Engineer: The target is the bacterial protein YyaQ: MNVAANKIGLPSGDEINIVNLKAKPEEIGSLRRIKGIYSAYHMDKEHWISVHLGEIEEALLWELVDESFYLTVKK

The starting antibody Fv, numbered sequentially along each chain, is: VH: EVKLEESGGGLVQPGGSMKLSCVASRFPLGLLTMNWVRQSPEKGLEWVAQINKKSYGSATHYAESVKGRFTISRDDSKSSVYLQMNNLRAEDTGIYYCTGGGVFNWGQGTLVTVSA VL: DIVMTQAAPSVPVTPGESVSISCRSSKSLLDPMGFNALYWFLQRPGQSPQLLIYRASLRRSGVPDRFSGSGSGTAFTLRISRVEAEDVGVYYCMQSEEFPHTFGAGTKLELK

The predicted pose of the binder on its target:
């Protein structure tokens, strides 16, 4: 999805592409300290993160996607 | 972006032991799946071991040819992955690469030579 | 173990031509998410392998768009359009669907 960067707390009004991914609640604090990972936009912030596709390290993105798939499918 | 550097290779006799290290540039390594892959002229590229990301309990997996002899481990506070190699054999000779984010990033490799 | 076969050990090419490199697997590489666990690497002389394509068709950031991957299941192709001198090296496919992860024997791209 495409949103203005300041909607997720970045210092710019530029449009950015994000994806919301499910994450383990105990990891979200640590994840949000990484460039490209932010508090969830329009999702439960205790179980979701917003990932900036333009900033995130590509290998890390896919690690997070795989994690989100497991958390979503396995309930 | 993620920069990996292997070290610890060298010459060792059959039956000997060696520990390889892989250091990543400042990145939360615990979020990444890491591997060791080796290369020799005779066998080409050969996956050796994997240690999963921290959220999966850092689960380990090994090629059958190294099970019981090699141990992969990680120390995320030092941004490092290790390969402890015991009871080395001639067929373990090769260049050993550390890979990060699965196989997205590769180090330059460190040469291990097992020779009498 | 899944056997990865690259039938051509080498492919000669003239700069500016397009080439395709084939890889077959002994089992389907399609995972539960619908992606193929198939990777393409280039190893230039004297260098470590570098990832070009992952999940069969996704180009790694920074890889020129003249590289593309296609295929699904057990048959995969790496296409290189407008080959340049810097593309010389050995191309490997790899699967990560099952342990042990396995590589093809490589296909050497040679000029002329």
């Amino acid at each position: 999805m495409n949103v203005a960067a300041n909607k997720i707390g970045l210092p710019s009004g530029d449009e950015i592409n994000i994806v919301n991914l499910k994450a383990k609640p105990e990891e979200i604090g640590s994840l949000r300290r990484i460039k490209g990972i932010y508090s969830a936009y329009h999702m439960d912030k205790e179980h979701w993160i917003s990932v900036h596709l333009g900033e995130i390290e590509e290998a890390l993105l896919w690690e997070l996607v795989d994690e989100s798939f497991y958390l979503t499918v396995k309930k | 972006e993620v920069k990996l550097e292997e070290s610890g290779g060298g010459l060792v006799q059959p039956g000997g032991s060696m520990k390889l290290s892989c250091v990543a540039s400042r990145f939360p390594l615990g979020l990444l799946t890491m591997n060791w892959v080796r290369q020799s002229p005779e066998k080409g590229l050969e996956w050796v071991a994997q240690i999963n990301k921290k959220s999966y309990g850092s689960a380990t997996h090994y090629a059958e040819s190294v099970k019981g002899r090699f141990t992969i481990s990680r120390d995320d506070s030092k941004s490092s992955v290790y390969l402890q190699m015991n009871n080395l054999r001639a067929e373990d000779t090769g260049i050993y690469y550390c890979t990060g984010g699965g196989v997205f990033n590769w180090g330059q490799g460190t040469l291990v030579t097992v020779s009498a | 173990d899944i056997v990865m076969t690259q039938a051509a050990p080498s492919v000669p090419v003239t700069p500016g031509e397009s080439v395709s490199i084939s890889c077959r697997s002994s089992k389907s590489l399609l995972d539960p998410m619908g992606f193929n666990a198939l990777y393409w690497f280039l190893q230039r002389p004297g260098q470590s392998p570098q990832l070009l394509i992952y999940r069969a068709s996704l180009r790694r950031s920074g890889v020129p768009d003249r590289f593309s991957g296609s295929g699904s299941g057990t048959a995969f192709t790496l296409r290189i359009s407008r080959v340049e001198a810097e593309d010389v090296g050995v191309y490997y496919c790899m699967q990560s669907e099952e342990f042990p992860h396995t590589f093809g024997a490589g296909t050497k791209l040679e000029l002329k």

Analyst: Every structure and binding outcome here is a prediction from modeled complexes, not a measurement.

Engineer: VH Gly30, in CDR-H1, has no steady contact with the target. Does Gly30→Arg strengthen the binder's hold?

Analyst: No, predicted binding gets weaker, so the starting design remains the parent. The mutant has no reliable pose, which leaves the cause unclear.

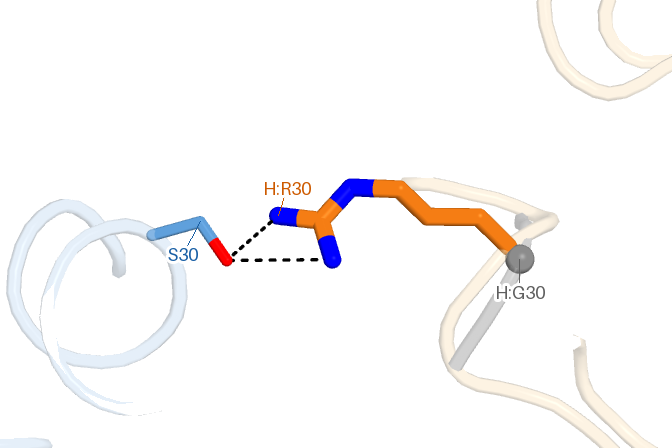
VH Gly30→Arg near target Ser30, with the old residue gray, the new one orange and the target blue. These views use one predicted model apiece and draw its polar contacts as dashes; only those that persist from model to model count as bonds in the text.

Engineer: VH Tyr56 in CDR-H2 grazes target Glu67 and Tyr70, while VH Phe104 in CDR-H3 rests against target Glu58 and Ala59. I only have budget for improvements. Does Tyr56→His with Phe104→Met qualify?

Analyst: It qualifies; predicted binding goes up sharply, and this becomes the parent. His56 hydrogen-bonds to target Glu67, and Met104 keeps the phenylalanine's partners. The VH Glu1 backbone gains a hydrogen bond to target Glu57, and VH Leu32 meets target Glu63, though VH Lys53 loses its salt bridge to target Glu67. Histidine plausibly suits its acidic neighbor, but this pair alone cannot divide the credit.

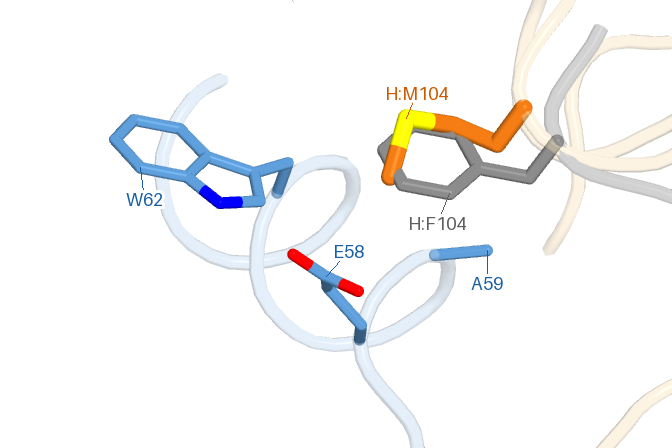
VH Phe104→Met with target Glu58, Ala59 and Trp62.

Engineer: In this new parent, VH Gly30 still lacks a steady contact. What is the expected affinity change for Gly30→Arg?

Analyst: A decrease. The arginine only brushes target Ser30, and the VH Glu1 backbone bond to target Glu57 disappears. The swap seems to add bulk without finding a partner for its charge.

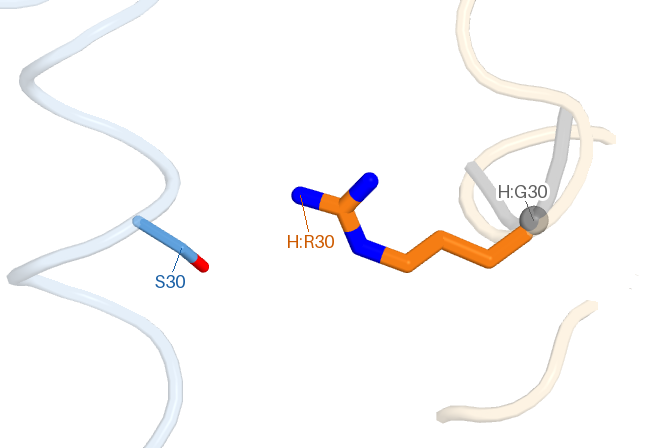
VH Gly30→Arg beside target Ser30.

Engineer: VH Thr33 in CDR-H1 hydrogen-bonds to target Glu63 through both backbone and side chain. What's the predicted effect of Thr33→Asn?

Analyst: Negative. Asn33 hardly reaches Glu63, and both bonds go. VH Lys53 regains its bridge to target Glu67, while VH Glu1 loses its bond to target Glu57. Asparagine is also polar, but probably cannot put a hydrogen-bond donor where threonine's short side chain holds its hydroxyl.

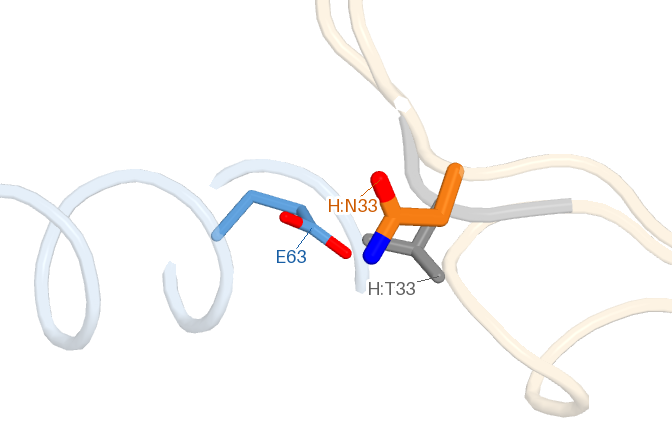
VH Thr33→Asn with target Glu63.

Engineer: VH Ser55 in CDR-H2 hydrogen-bonds to target Glu67 and, through its backbone, to target Lys24. VH Gly101 in CDR-H3 lightly touches target Ala59 and Glu63. Would Ser55→Thr with Gly101→Ala be a stronger or weaker candidate?

Analyst: Much weaker, the prediction suggests. No dependable pose emerges, so contacts cannot explain it. Each swap adds a methyl group, which might crowd the interface or reshape a loop, but either could be responsible.

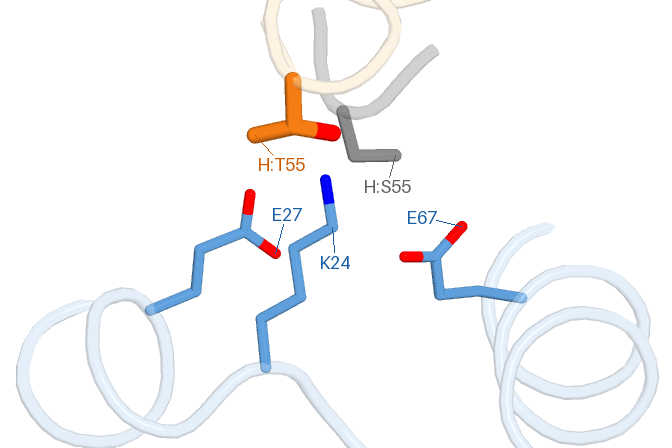
VH Ser55→Thr, with the mutant laid onto the parent's pose, near target Lys24, Glu27 and Glu67.

Engineer: VH His56 bonds to target Glu67, and VL Met33 in CDR-L1 lies against target Phe69. Does VH His56→Phe with VL Met33→Ile tighten the hold?

Analyst: No, modeled binding gets far weaker. Phe56 sits against target Glu67 and Tyr70 without the hydrogen bond, and Ile33 still meets Phe69. VH Glu1 also loses its bond to target Glu57. A nonpolar ring beside a carboxylate is a likely cost, although the branched isoleucine may contribute.

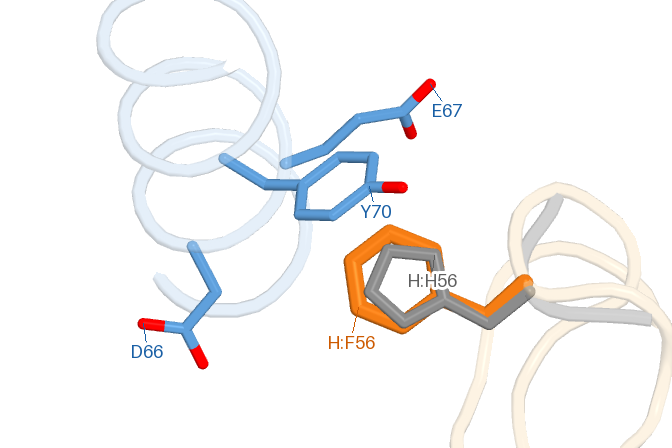
VH His56→Phe with target Asp66, Glu67 and Tyr70.

Engineer: VL Phe35 in CDR-L1 leans on target Trp62. Does Phe35→Met earn a place in my budget?

Analyst: It doesn't; predicted binding goes down. Met35 still touches Trp62, but VL Arg55 loses its salt bridge to target Asp66, which pairs with VH Lys53 instead. Target Glu63 gains a bond from the VH Gly102 backbone, yet loses its contact with VH Leu32 and its own backbone bond to VH Lys53. A rigid aromatic ring probably seats the tryptophan better than a flexible chain does.

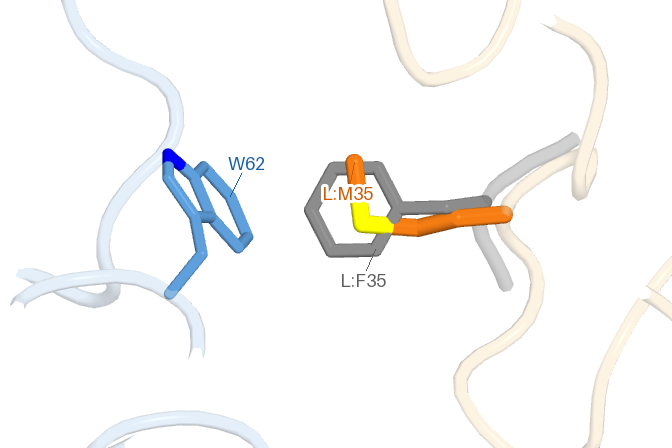
VL Phe35→Met against target Trp62.

Engineer: VH Thr33 has its two bonds to target Glu63. VL Tyr54, in the framework, both packs against and hydrogen-bonds to target Glu58 and Trp62. What affinity change is expected for VH Thr33→Tyr with VL Tyr54→Ile?

Analyst: A large decrease. The mutant cannot be placed with confidence, so any reason is conjecture. Isoleucine lacks tyrosine's ring and hydroxyl, and tyrosine may be too large for the threonine's place. Two polar anchors could be failing together.

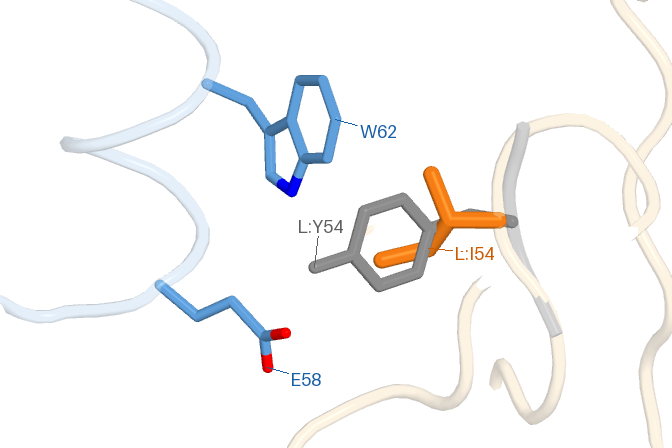
VL Tyr54→Ile with target Glu58 and Trp62.

Engineer: In CDR-L2, VL Ala56 makes no lasting target contact, and the VL Ser61 backbone bonds to target Glu58. How does Ala56→Gly with Ser61→Lys affect predicted binding?

Analyst: Positively. Both swaps join the parent. Gly56 still has no steady contact and Lys61 keeps the backbone bond, so their contacts don't explain the gain. Lysine may complement this acidic surface, or glycine may relax the loop.

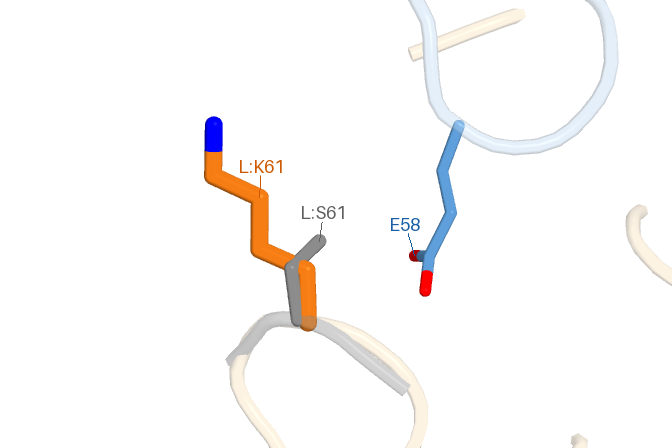
VL Ser61→Lys beside target Glu58.

Engineer: VH Leu29 in CDR-H1 has no steady target partner, while VH His56 bonds to target Glu67 and now rests on target Tyr70. Is Leu29→Met with His56→Tyr a stronger or weaker candidate?

Analyst: Weaker, it seems from the model. Met29 finds no partner either. Tyr56 lies against Glu67 but loses the hydrogen bond and the Tyr70 packing. That may outweigh the restored bridge from VH Lys53 to target Glu67, though Met29 could also matter.

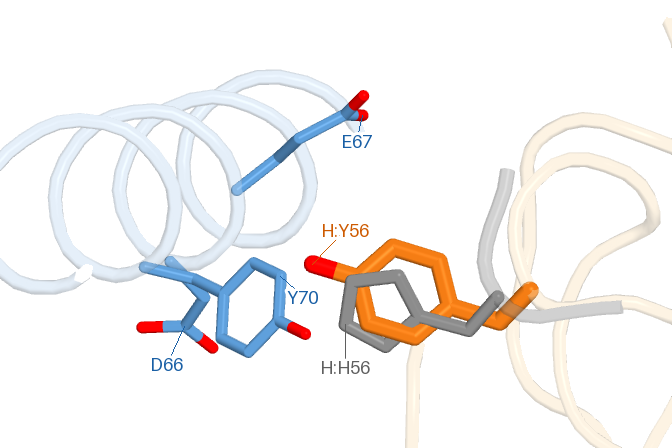
VH His56→Tyr with target Asp66, Glu67 and Tyr70.

Engineer: VH Gly30 remains without a steady contact. Does Gly30→Arg strengthen binding in the current parent?

Analyst: No, computed binding weakens. Arg30 again just grazes target Ser30. VH Val2 loses its packing with target Glu57, VH Leu32 its packing with target Glu63, and VH Lys53 its bond to the Glu63 backbone. Glycine may permit a loop shape that arginine disturbs.

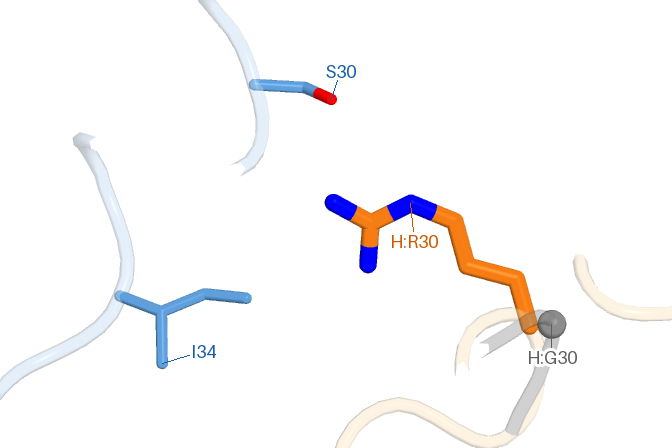
VH Gly30→Arg near target Ser30 and Ile34.

Engineer: VL Pro32 in CDR-L1 sits against target Phe69. Does Pro32→Trp qualify for the budget?

Analyst: It doesn't; expected binding goes down. Trp32 keeps Phe69 and also reaches target Val73, so the contacts don't account for the drop. Proline restricts the backbone, and that may be worth more here than extra hydrophobic surface.

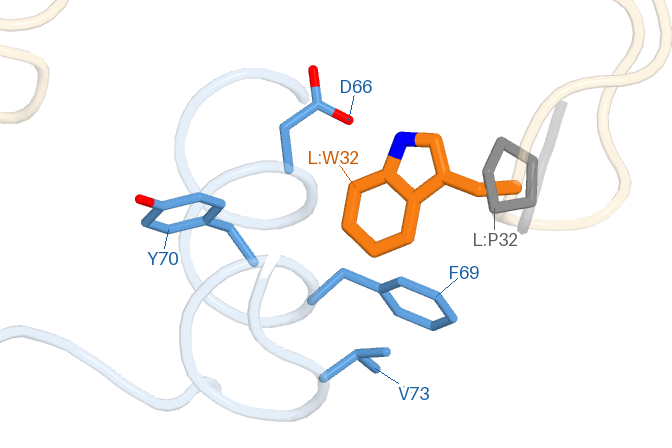
VL Pro32→Trp with target Asp66, Phe69, Tyr70 and Val73.

Engineer: VH His56 has its bond to target Glu67 and its packing against target Tyr70. What is the expected affinity change for His56→Tyr alone?

Analyst: A decrease. Tyr56 gives up both and simply rests against Glu67, while VH Lys53 recovers its bridge to that residue. This isolates the benefit of histidine, whose smaller ring probably places a donor where tyrosine cannot.

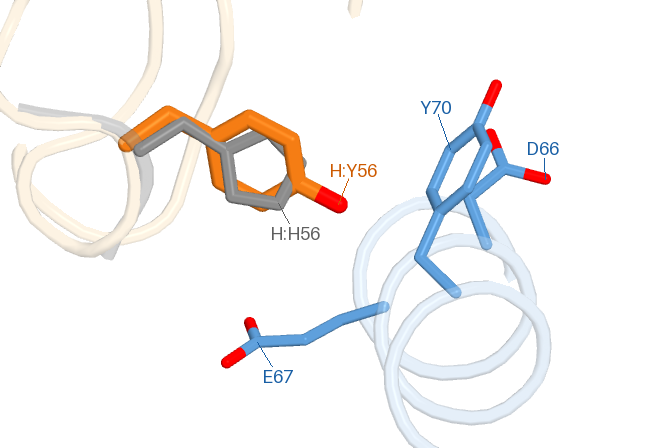
VH His56→Tyr beside target Asp66, Glu67 and Tyr70.

Engineer: The VH Ser55 backbone bonds to target Lys24. What's the predicted effect of Ser55→Glu?

Analyst: Negative. Glu55 keeps that bond and touches target Glu67, but its carboxylate sits close to those of target Glu27 and Glu67. Repulsion is the likely cost, despite the nearby lysine.

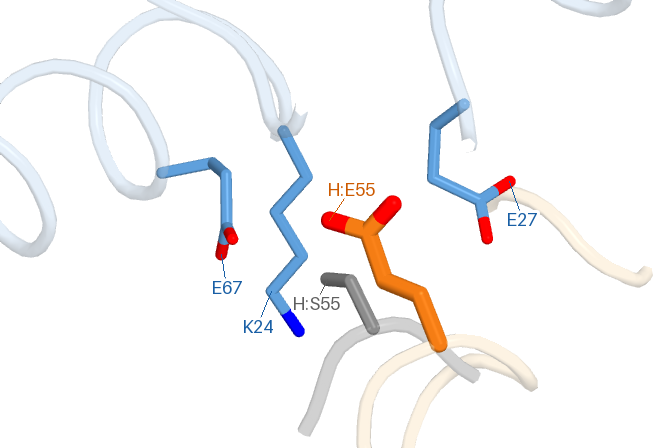
VH Ser55→Glu among target Lys24, Glu27 and Glu67.

Engineer: VH Leu31 in CDR-H1 nestles against target Leu31 and Leu60. Would VH Leu31→Phe make a stronger or weaker candidate?

Analyst: Stronger, by the prediction, and it becomes the parent. Phe31 keeps target Leu31 and trades Leu60 for target Glu27, Ser30 and Ile34. VH Lys53 regains its bridge to target Glu67, and VH Ser55 now also packs against target Lys24. The broader ring seems to cover this largely helical patch more fully.

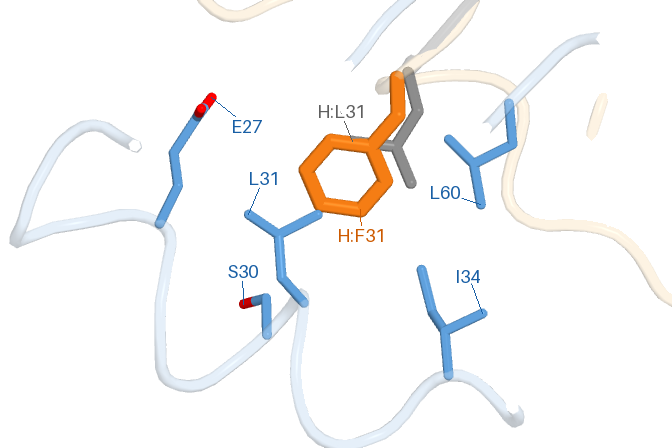
VH Leu31→Phe with target Glu27, Ser30, Leu31, Ile34 and Leu60.

Engineer: With that phenylalanine in place, VH His56 still engages target Glu67 and Tyr70. Does His56→Tyr strengthen the hold now?

Analyst: No, predicted binding gets weaker. Tyr56 again touches Glu67 without a hydrogen bond and loses the Tyr70 packing. The preference for histidine appears to survive the change in the neighboring loop.

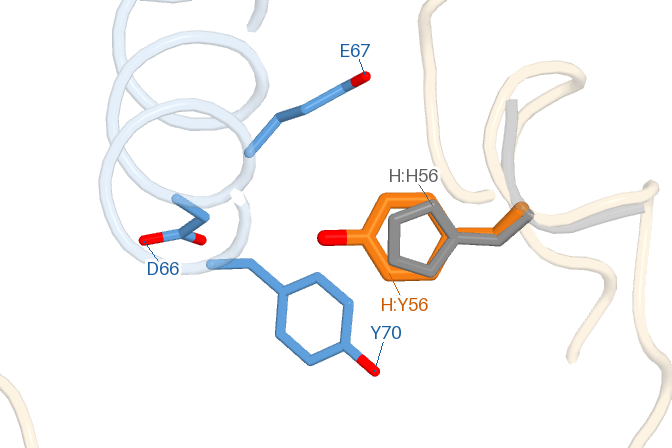
VH His56→Tyr near target Asp66, Glu67 and Tyr70.

Engineer: VL Leu58 in CDR-L2 rests on target Trp62, and VH His56 has the same two partners. Does VH His56→Tyr with VL Leu58→Ile make the budget?

Analyst: It doesn't; modeled binding goes down. Ile58 keeps Trp62, but Tyr56 only skims target Asp66, Glu67 and Tyr70. VH Leu32 gains contact with target Ala59, while VL Arg60 loses a salt bridge to target Glu58. Losing histidine probably contributes, and the isoleucine's own effect is unresolved.

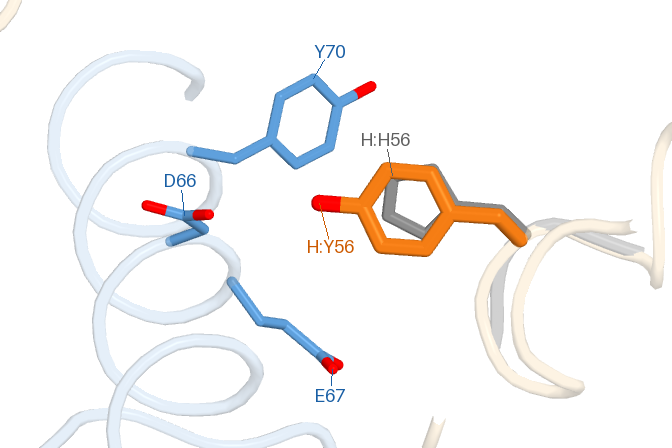
VH His56→Tyr, with the parent laid onto the mutant's pose, near target Asp66, Glu67 and Tyr70.

Engineer: Which design comes out best overall?

Analyst: The one carrying VH Leu31→Phe, Tyr56→His and Phe104→Met, with VL Ala56→Gly and Ser61→Lys. It is predicted to bind far better than the start, with moderate confidence in its interface. Its sequence is: VH: EVKLEESGGGLVQPGGSMKLSCVASRFPLGFLTMNWVRQSPEKGLEWVAQINKKSHGSATHYAESVKGRFTISRDDSKSSVYLQMNNLRAEDTGIYYCTGGGVMNWGQGTLVTVSA VL: DIVMTQAAPSVPVTPGESVSISCRSSKSLLDPMGFNALYWFLQRPGQSPQLLIYRGSLRRKGVPDRFSGSGSGTAFTLRISRVEAEDVGVYYCMQSEEFPHTFGAGTKLELK

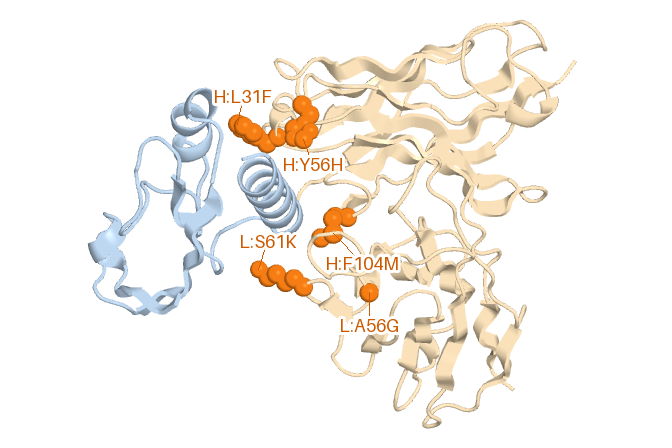
The whole final complex, with the target pale blue, the binder pale orange and the side chains that differ from the start as orange spheres.

Engineer: What does this target want from a binder?

Analyst: The predictions favor well-placed hydrogen-bond donors and positive charges along its acidic helix. In VH, that means a short hydroxyl side chain, Thr33, at target Glu63, His56 at target Glu67 and Tyr70, and Lys53 bridging both glutamates. In VL, Arg55 pairs with target Asp66, while Tyr54, Arg60 and the Lys61 backbone hold target Glu58.

They also favor rings and nonpolar side chains over the hydrophobic patches. VL Phe35, Tyr54 and Leu58 surround target Trp62, and VL Pro32 and Met33 meet target Phe69. VH Phe31 covers target Leu31 and Ile34, and VH Phe27 and Leu32 cover target Leu60. VH Met104, VL Gly56 and VL Lys61 belong to favored pairs, but their separate worth is unknown.

The predictions argue against an acid at VH 55, arginine at VH 30, asparagine at VH 33 and tyrosine at VH 56, and against methionine at VL 35 or tryptophan at VL 32. Extra size appears to help at VH 31, but reaching more of the target does not by itself improve predicted binding.